# Designing an antibody against a bacterial cupin domain

The target is a Gammaproteobacteria protein containing an (S)-ureidoglycine aminohydrolase cupin domain.

Target sequence: MPVTIDKVVAFSHHPLAPTASEPPPERRFEGTPKQGTANYFTDSTRQLDAGFWESEPGKWHAVSERNEFCYILEGHVRIADEQGNSKDFRKGDAFMIPYGFKGTWQILEFTKKYYVIFVPESR

Starting antibody Fv: VH: QVQLVQSGAEVKKPGASVKVSCKASGYYFTIYTTHWVRQAPGQGLEWMGEIHPQLGNTNYNEKFNTRVTMTRDTSTSTVYMELSSLRSEDTAVYYCVLLVLFVHFASMFYWGQGTTVTVSS VL: DIQLTQSPSFLSASVGDRVTITCSASTSVLFLEWYQQKPGKAPKLLIYTADFLASGVPSRFSGSGSGTEFTLTISSLQPEDFATYYCHQYHGYVLTFGQGTKLEIK

The two are predicted to dock like this:
């Protein structure tokens, strides 16, 4: 059966209210940022998610158990590895965080992004 | 902050069914799955399966596939595990385990307090 | 399916001893955890992602390893450390546990 236009998901046409969250206390280094996630698409294999994310300023321990594409709509993100080397991303920046990355995420200004996450299947 | 409260202990006869509940509270996590793990007396941890509470999809350990059913009630943030055709070897503590999937940190596992199911004649 | 095999399955040791428990995976694993379980209680997380100490866990516990071989070390055993230890990993929404290592007082 053909996949028609009604299966094309536009995040902007029917915006979802983000579901509130925060980093667990065990992982937080700075702040208690209120975060929001609106997941717009999950594929039939449950390997791929796409949506919207936002966060107040804060810093936490991050481990990437997924390949993640990020596009920064607003704000300022600093990502550092375990050696302390970092990269900053701002409005209009796009980046990939590969499966296996360990380090920190720091939100320096209220940040909004689109994401696409791919979870590798076992073997 | 995450709290998982499981239903109380059950005593059952062989051939009966048991349905254990697990209610999550105190949290606003956006993506998670609920797993069930059991432990017979003196034995190791045995994964039984998982349910995606939002989508309702399940993935069962082949050992239990014909006897286990997992369901959810999204309005109450509650997941259920039902095990049918009970045998004495199903005597165990049954744990619900919440796997919290976050975009930017390692997955977190939160364990319920456990529900003891005793199967005896 | 991924299999985790712990060694040893049983260990007798004295307070103050250094204890090492290993976990071998049938295929490469990136995110391995170690749990401690005392009788009548749910497992408690000690180590996540192979080598990070969970919050509130004493520094005498450490984890190491990558690929298929992982190690939990207790540098100076304390009376409260007598318990059963499990390695654990997840992938594709499946939880896999090692068979456990029971650590008893000598």
């Amino acid at each position: 059966m053909p996949v028609t236009i009604d299966k094309v998901v536009a995040f902007s046409h029917h915006p979802l209210a983000p579901t509130a969250s925060e980093p667990p206390p065990e992982r937080r280094f700075e702040g208690t940022p209120k975060q929001g996630t609106a997941n717009y698409f999950t594929d039939s294999t449950r390997q791929l998610d796409a949506g919207f994310w936002e966060s107040e300023p804060g810093k936490w321990h991050a481990v990437s158990e997924r390949n993640e594409f990020c596009y920064i709509l607003e704000g300022h993100v600093r990502i550092a590895d375990e050696q302390g080397n970092s990269k900053d991303f701002r409005k209009g920046d796009a980046f990939m965080i590969p499966y296996g990355f360990k380090g920190t995420w720091q939100i320096l200004e209220f940040t909004k992004k689109y994401y696409v996450i791919f979870v590798p299947e076992s073997r | 902050q995450v709290q998982l409260v499981q239903s109380g202990a059950e005593v059952k006869k062989p051939g009966a069914s048991v349905k254990v509940s697990c209610k999550a509270s105190g949290y606003y996590f956006t993506i998670y799955t609920t797993h069930w793990v059991r432990q017979a007396p003196g034995q190791g941890l045995e994964w039984m399966g998982e349910i995606h509470p939002q989508l309702g999809n399940t993935n069962y350990n082949e050992k239990f596939n014909t006897r286990v059913t997992m369901t959810r009630d999204t309005s109450t943030s509650t997941v259920y595990m039902e095990l049918s055709s009970l045998r004495s070897e199903d005597t165990a503590v049954y744990y619900c385990v919440l796997l919290v999937l976050f975009v930017h940190f390692a997955s977190m596992f939160y364990w319920g307090q456990g529900t003891t199911v005793t199967v005896s004649s | 399916d991924i299999q985790l095999t712990q060694s040893p399955s049983f260990l007798s040791a004295s307070v103050g001893d250094r204890v090492t428990i290993t976990c071998s995976a049938s295929t490469s694993v990136l995110f391995l955890e170690w749990y401690q379980q005392k009788p009548g209680k749910a497992p408690k997380l000690l180590i996540y992602t192979a080598d990070f100490l969970a919050s509130g866990v004493p520094s005498r516990f450490s984890g190491s390893g990558s690929g298929t071989e992982f190690t939990l070390t207790i540098s100076s055993l304390q009376p409260e450390d007598f318990a059963t230890y499990y390695c654990h990993q997840y992938h594709g929404y499946v939880l896999t546990f090692g068979q456990g290592t029971k650590l008893e007082i000598k």

The site combines strands bearing W53, W60, H61, E68 and Y115 with loops bearing P23, R27, R46, V63 and E65. Antibody residues are marked VH or VL and numbered sequentially along each chain; unmarked residues are the target's. All structures and binding effects here are computed, and none is measured.

## 1. VH F29P, VH T30P and VL T49V

Could these changes boost binding over the starting design? Yes, the predictions say so, and all three are kept.

In CDR-H1, VH P29 meets S21, while VH P30 retains the T37 contact and adds T19. Prolines restrict the backbone and may steady this loop. In CDR-L2, VL V49 stays against V63 and trades a backbone hydrogen bond to K102 for packing. No single change can be credited.

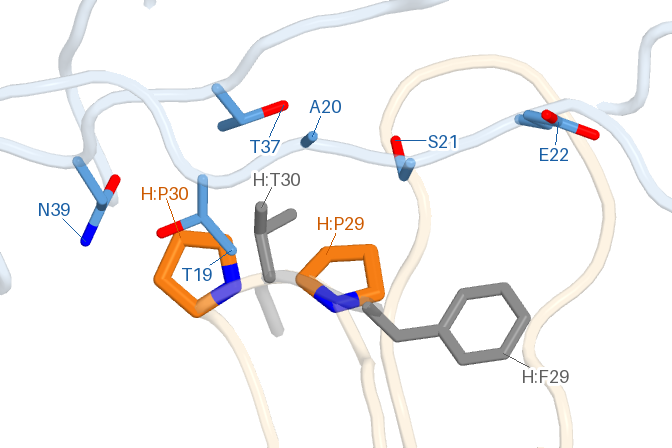
VH T30P and F29P near T19, S21 and T37, with old side chains gray, new ones orange and target residues blue. Only one of the repeated predictions is pictured each time, with dashes for its possible hydrogen bonds; a bond that most other predictions lack is treated as absent in the text.

## 2. VH S107W

Does VH S107W give the target a stronger partner than the best design so far? No, a weaker one is predicted.

This CDR-H3 serine hydrogen-bonds to E65 through both backbone and side chain. Tryptophan keeps the backbone bond but otherwise just leans on E65, and VL Y90 loses its own bond there. The carboxylate probably prefers a small hydroxyl to a bulky ring.

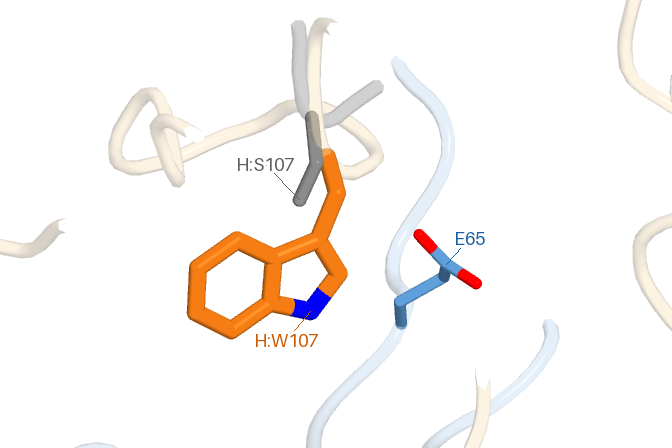
VH S107W beside E65.

## 3. VH L55F, VL F52Q and VL L53I

Do these changes undermine the best design so far? Yes, predicted binding falls.

In CDR-H2, VH F55 keeps the leucine's contact with T42 but loses R46. In CDR-L2, VL Q52 still touches H61, while VL I53 gives up a faint contact with E26. Any of them could be responsible.

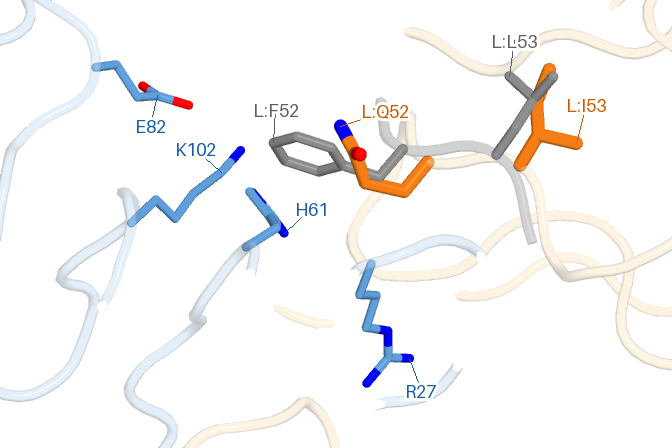
VL F52Q and L53I with R27, H61, E82 and K102.

## 4. VH P30D and VH F105M

Could this pair raise affinity? No, the model expects a drop.

VH D30 holds T19 but loses T37, and neighboring VH P29 leaves S21. In CDR-H3, VH M105 keeps P23 and W60 while exchanging P24 for R27. This mutant alone cannot separate the two effects.

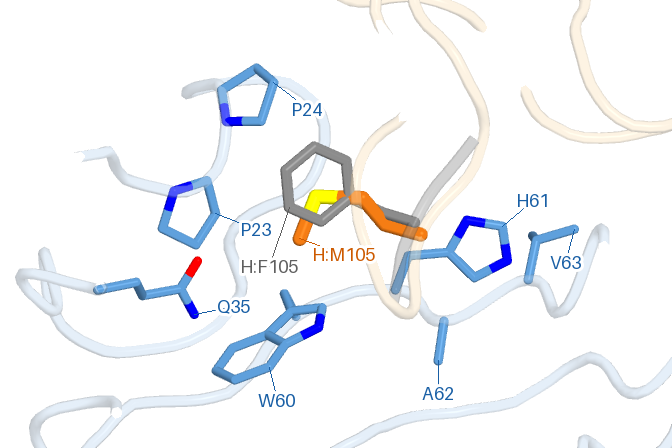
VH F105M near P23, P24 and W60.

## 5. VL F52Q

Does VL F52Q alone make a stronger partner? No, the computed binding is weaker.

Both side chains rest against H61, so the contacts do not explain the loss. An aromatic ring may cover the histidine better than a flexible amide does.

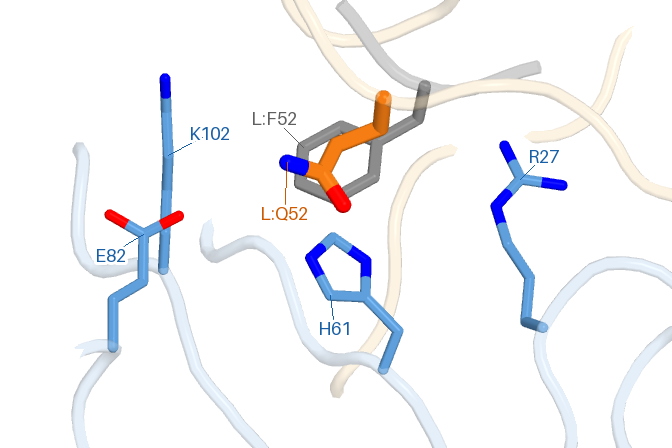
VL F52Q with H61 and nearby R27, E82 and K102.

## 6. VH P30H

Does VH P30H undercut the best design so far? Yes, it is expected to bind less well.

Histidine reaches N39 but abandons T19 and T37. VH P29 loses S21, and VH H104 loses its backbone bond with V63. Compact, rigid proline seems to seat the loop better.

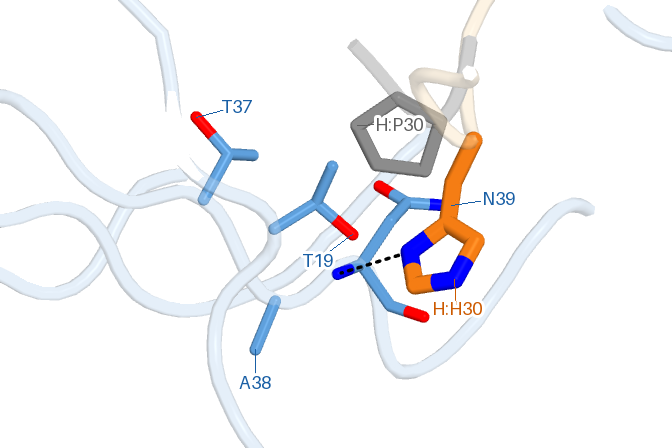
VH P30H near T19, T37 and N39.

## 7. VH Y27E and VL F52Y

Could these changes strengthen binding? Yes, a gain is predicted, and both carry forward.

In CDR-H1, VH E27 touches A20 as the tyrosine did. VL Y52 keeps a ring against H61 and adds hydrogen bonds to H61 and E82, while VH F105 gains R27. The new hydroxyl is a plausible contributor, but neither change is tested alone.

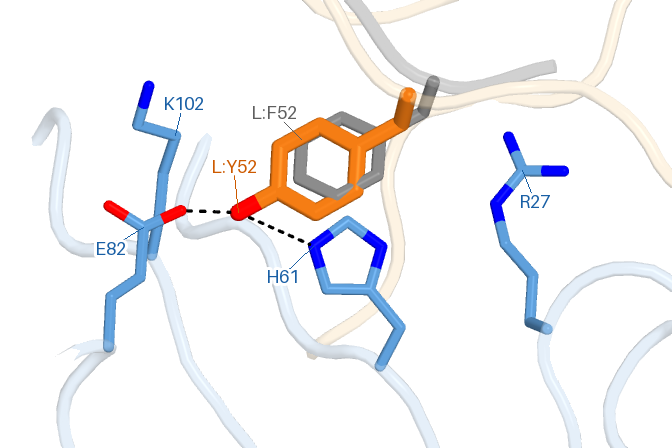
VL F52Y with H61 and E82.

## 8. VH E27V

Does VH E27V offer the target a stronger partner? No, the prediction is for a weaker one.

Valine loses A20, the VH prolines lose S21 and T19, and VH F105 loses R27. Tyrosine and glutamate both reach A20, so valine may simply be too short.

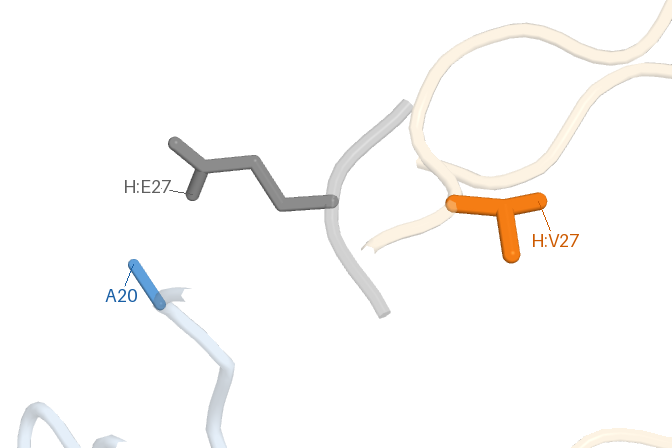
VH E27V beside A20.

## 9. VH F105M

Does VH F105M alone undermine the best design so far? No, it improves predicted binding and is kept.

Methionine retains P23, R27 and W60 and lets go of P24, so no added contact explains the gain. Its flexible, nonpolar chain may fit more comfortably than a ring. This points to VH P30D as the liability in mutant 4, although the background has since changed.

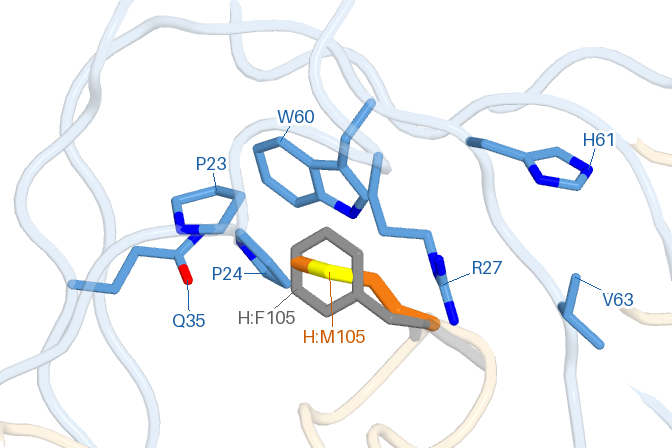
VH F105M among P23, P24, R27 and W60.

## 10. VH V103R, VL Y48N and VL Y93R

Could this trio boost binding? No, the model suggests it reduces binding.

In CDR-H3, VH R103 keeps W53 and adds a hydrogen bond to Y115. However, framework residue VL N48 loses the tyrosine's packing and hydrogen bond with H61, and only grazes R27. In CDR-L3, VL R93 bonds to the T45 backbone but brings positive charge close to R46, where tyrosine had packed. Either VL change might outweigh the new bonds.

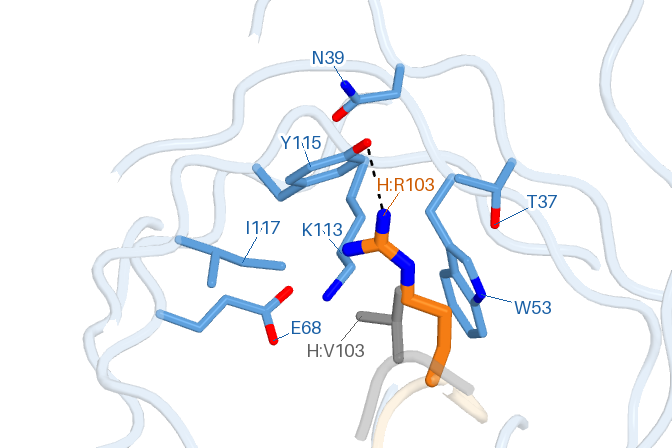
VH V103R near W53 and Y115.

## 11. VH I31V, VH N59L and VL S55N

Do these changes yield a stronger partner? No, a far weaker one is predicted.

The shorter VH V31 in CDR-H1 keeps N39 but loses D49. VH position 59 still only brushes R46, and VL position 55 still meets E26. Elsewhere, VL H91 loses its bond to the P120 backbone and VL Y93 leaves R46. These scattered losses cannot be assigned to one change.

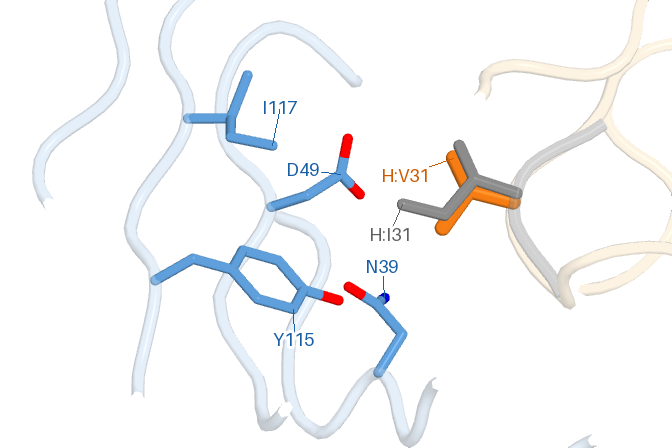
VH I31V near N39 and D49.

## 12. VH Y110M

Does VH Y110M undermine the best design so far? Yes, computed binding falls sharply.

This CDR-H3 tyrosine only skims P24, and methionine makes no lasting target contact. That seems too little to explain the drop. VH L101 also loses R66 and VH P29 loses S21, so the ring may support the surrounding loops.

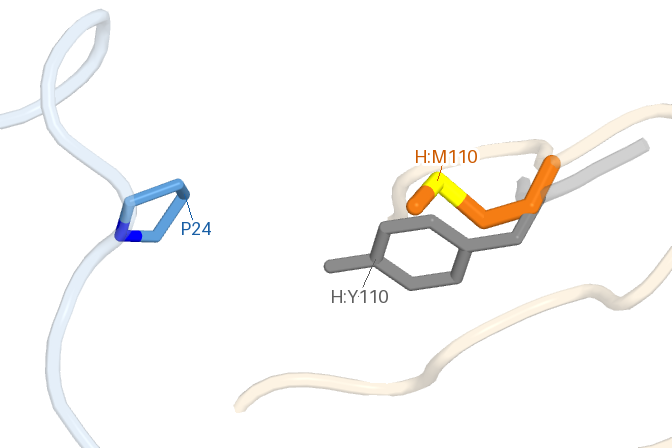
VH Y110M beside P24.

## 13. VH V103I

Could VH V103I improve affinity? Yes, it is predicted to, and the change is kept.

Valine lies against W53, whereas isoleucine meets Y115, and VH A106 gains a backbone hydrogen bond to R27. The slightly longer hydrocarbon probably fills this aromatic patch better.

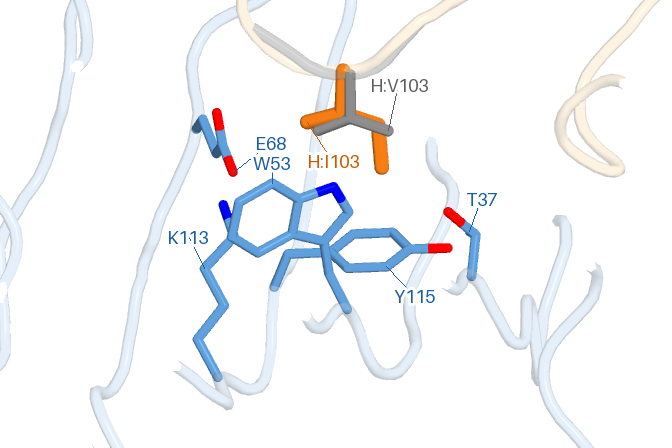
VH V103I near W53 and Y115.

## 14. VH Y28I

Does VH Y28I give the target a stronger partner? No, a weaker one is expected.

This CDR-H1 tyrosine lightly touches T19, A20 and S21; isoleucine brushes only T19. VH P30 shifts from T19 to N39, and CDR-H3 gains contacts with I117 and W53. The broad ring may help position CDR-H1, though the contacts give no clear explanation.

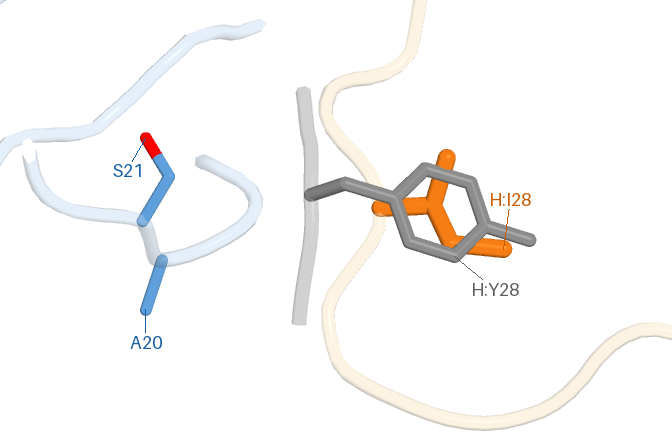
VH Y28I near A20 and S21.

## What this target wants

The best design overall is mutant 13, carrying VH Y27E, F29P, T30P, V103I and F105M with VL T49V and F52Y. Its modelled interface is confident, and its predicted binding is far better than the start's.

Final sequence: VH: QVQLVQSGAEVKKPGASVKVSCKASGEYPPIYTTHWVRQAPGQGLEWMGEIHPQLGNTNYNEKFNTRVTMTRDTSTSTVYMELSSLRSEDTAVYYCVLLVLFIHMASMFYWGQGTTVTVSS VL: DIQLTQSPSFLSASVGDRVTITCSASTSVLFLEWYQQKPGKAPKLLIYVADYLASGVPSRFSGSGSGTEFTLTISSLQPEDFATYYCHQYHGYVLTFGQGTKLEIK

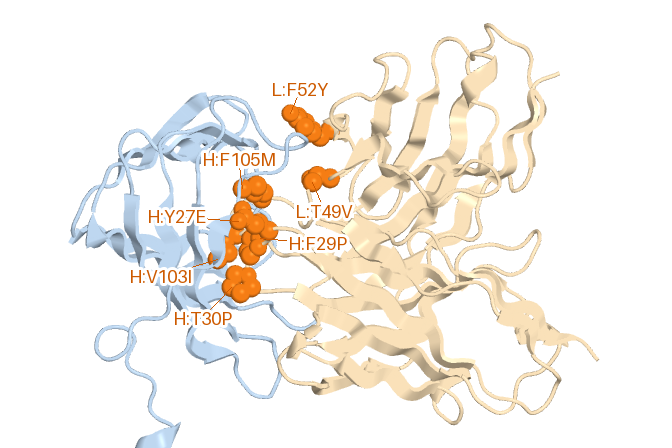
The final complex, with the target pale blue, the antibody pale orange and changed side chains as orange spheres.

The predictions favor a CDR-H3 with isoleucine at VH 103 against Y115, methionine at VH 105 among P23, R27 and W60, and a small hydroxyl at VH 107 for E65. VH H104, never varied, sits against W53 and W105 and hydrogen-bonds to E68 and K113. The salt bridge from VH E50 to R46 is likewise present but untested.

In CDR-H1, they favor proline at VH 30 against T19 and T37, and a side chain at VH 27 long enough to reach A20. Beside H61 they favor an aromatic ring at VL 52, with VL Y48 also in contact.

They argue against bulk at VH 107 and against replacing the tyrosines at VH 28 and 110 with non-aromatic side chains, however light their contacts look. Less certainly, they discourage positive charge beside R46 and shortening VH I31.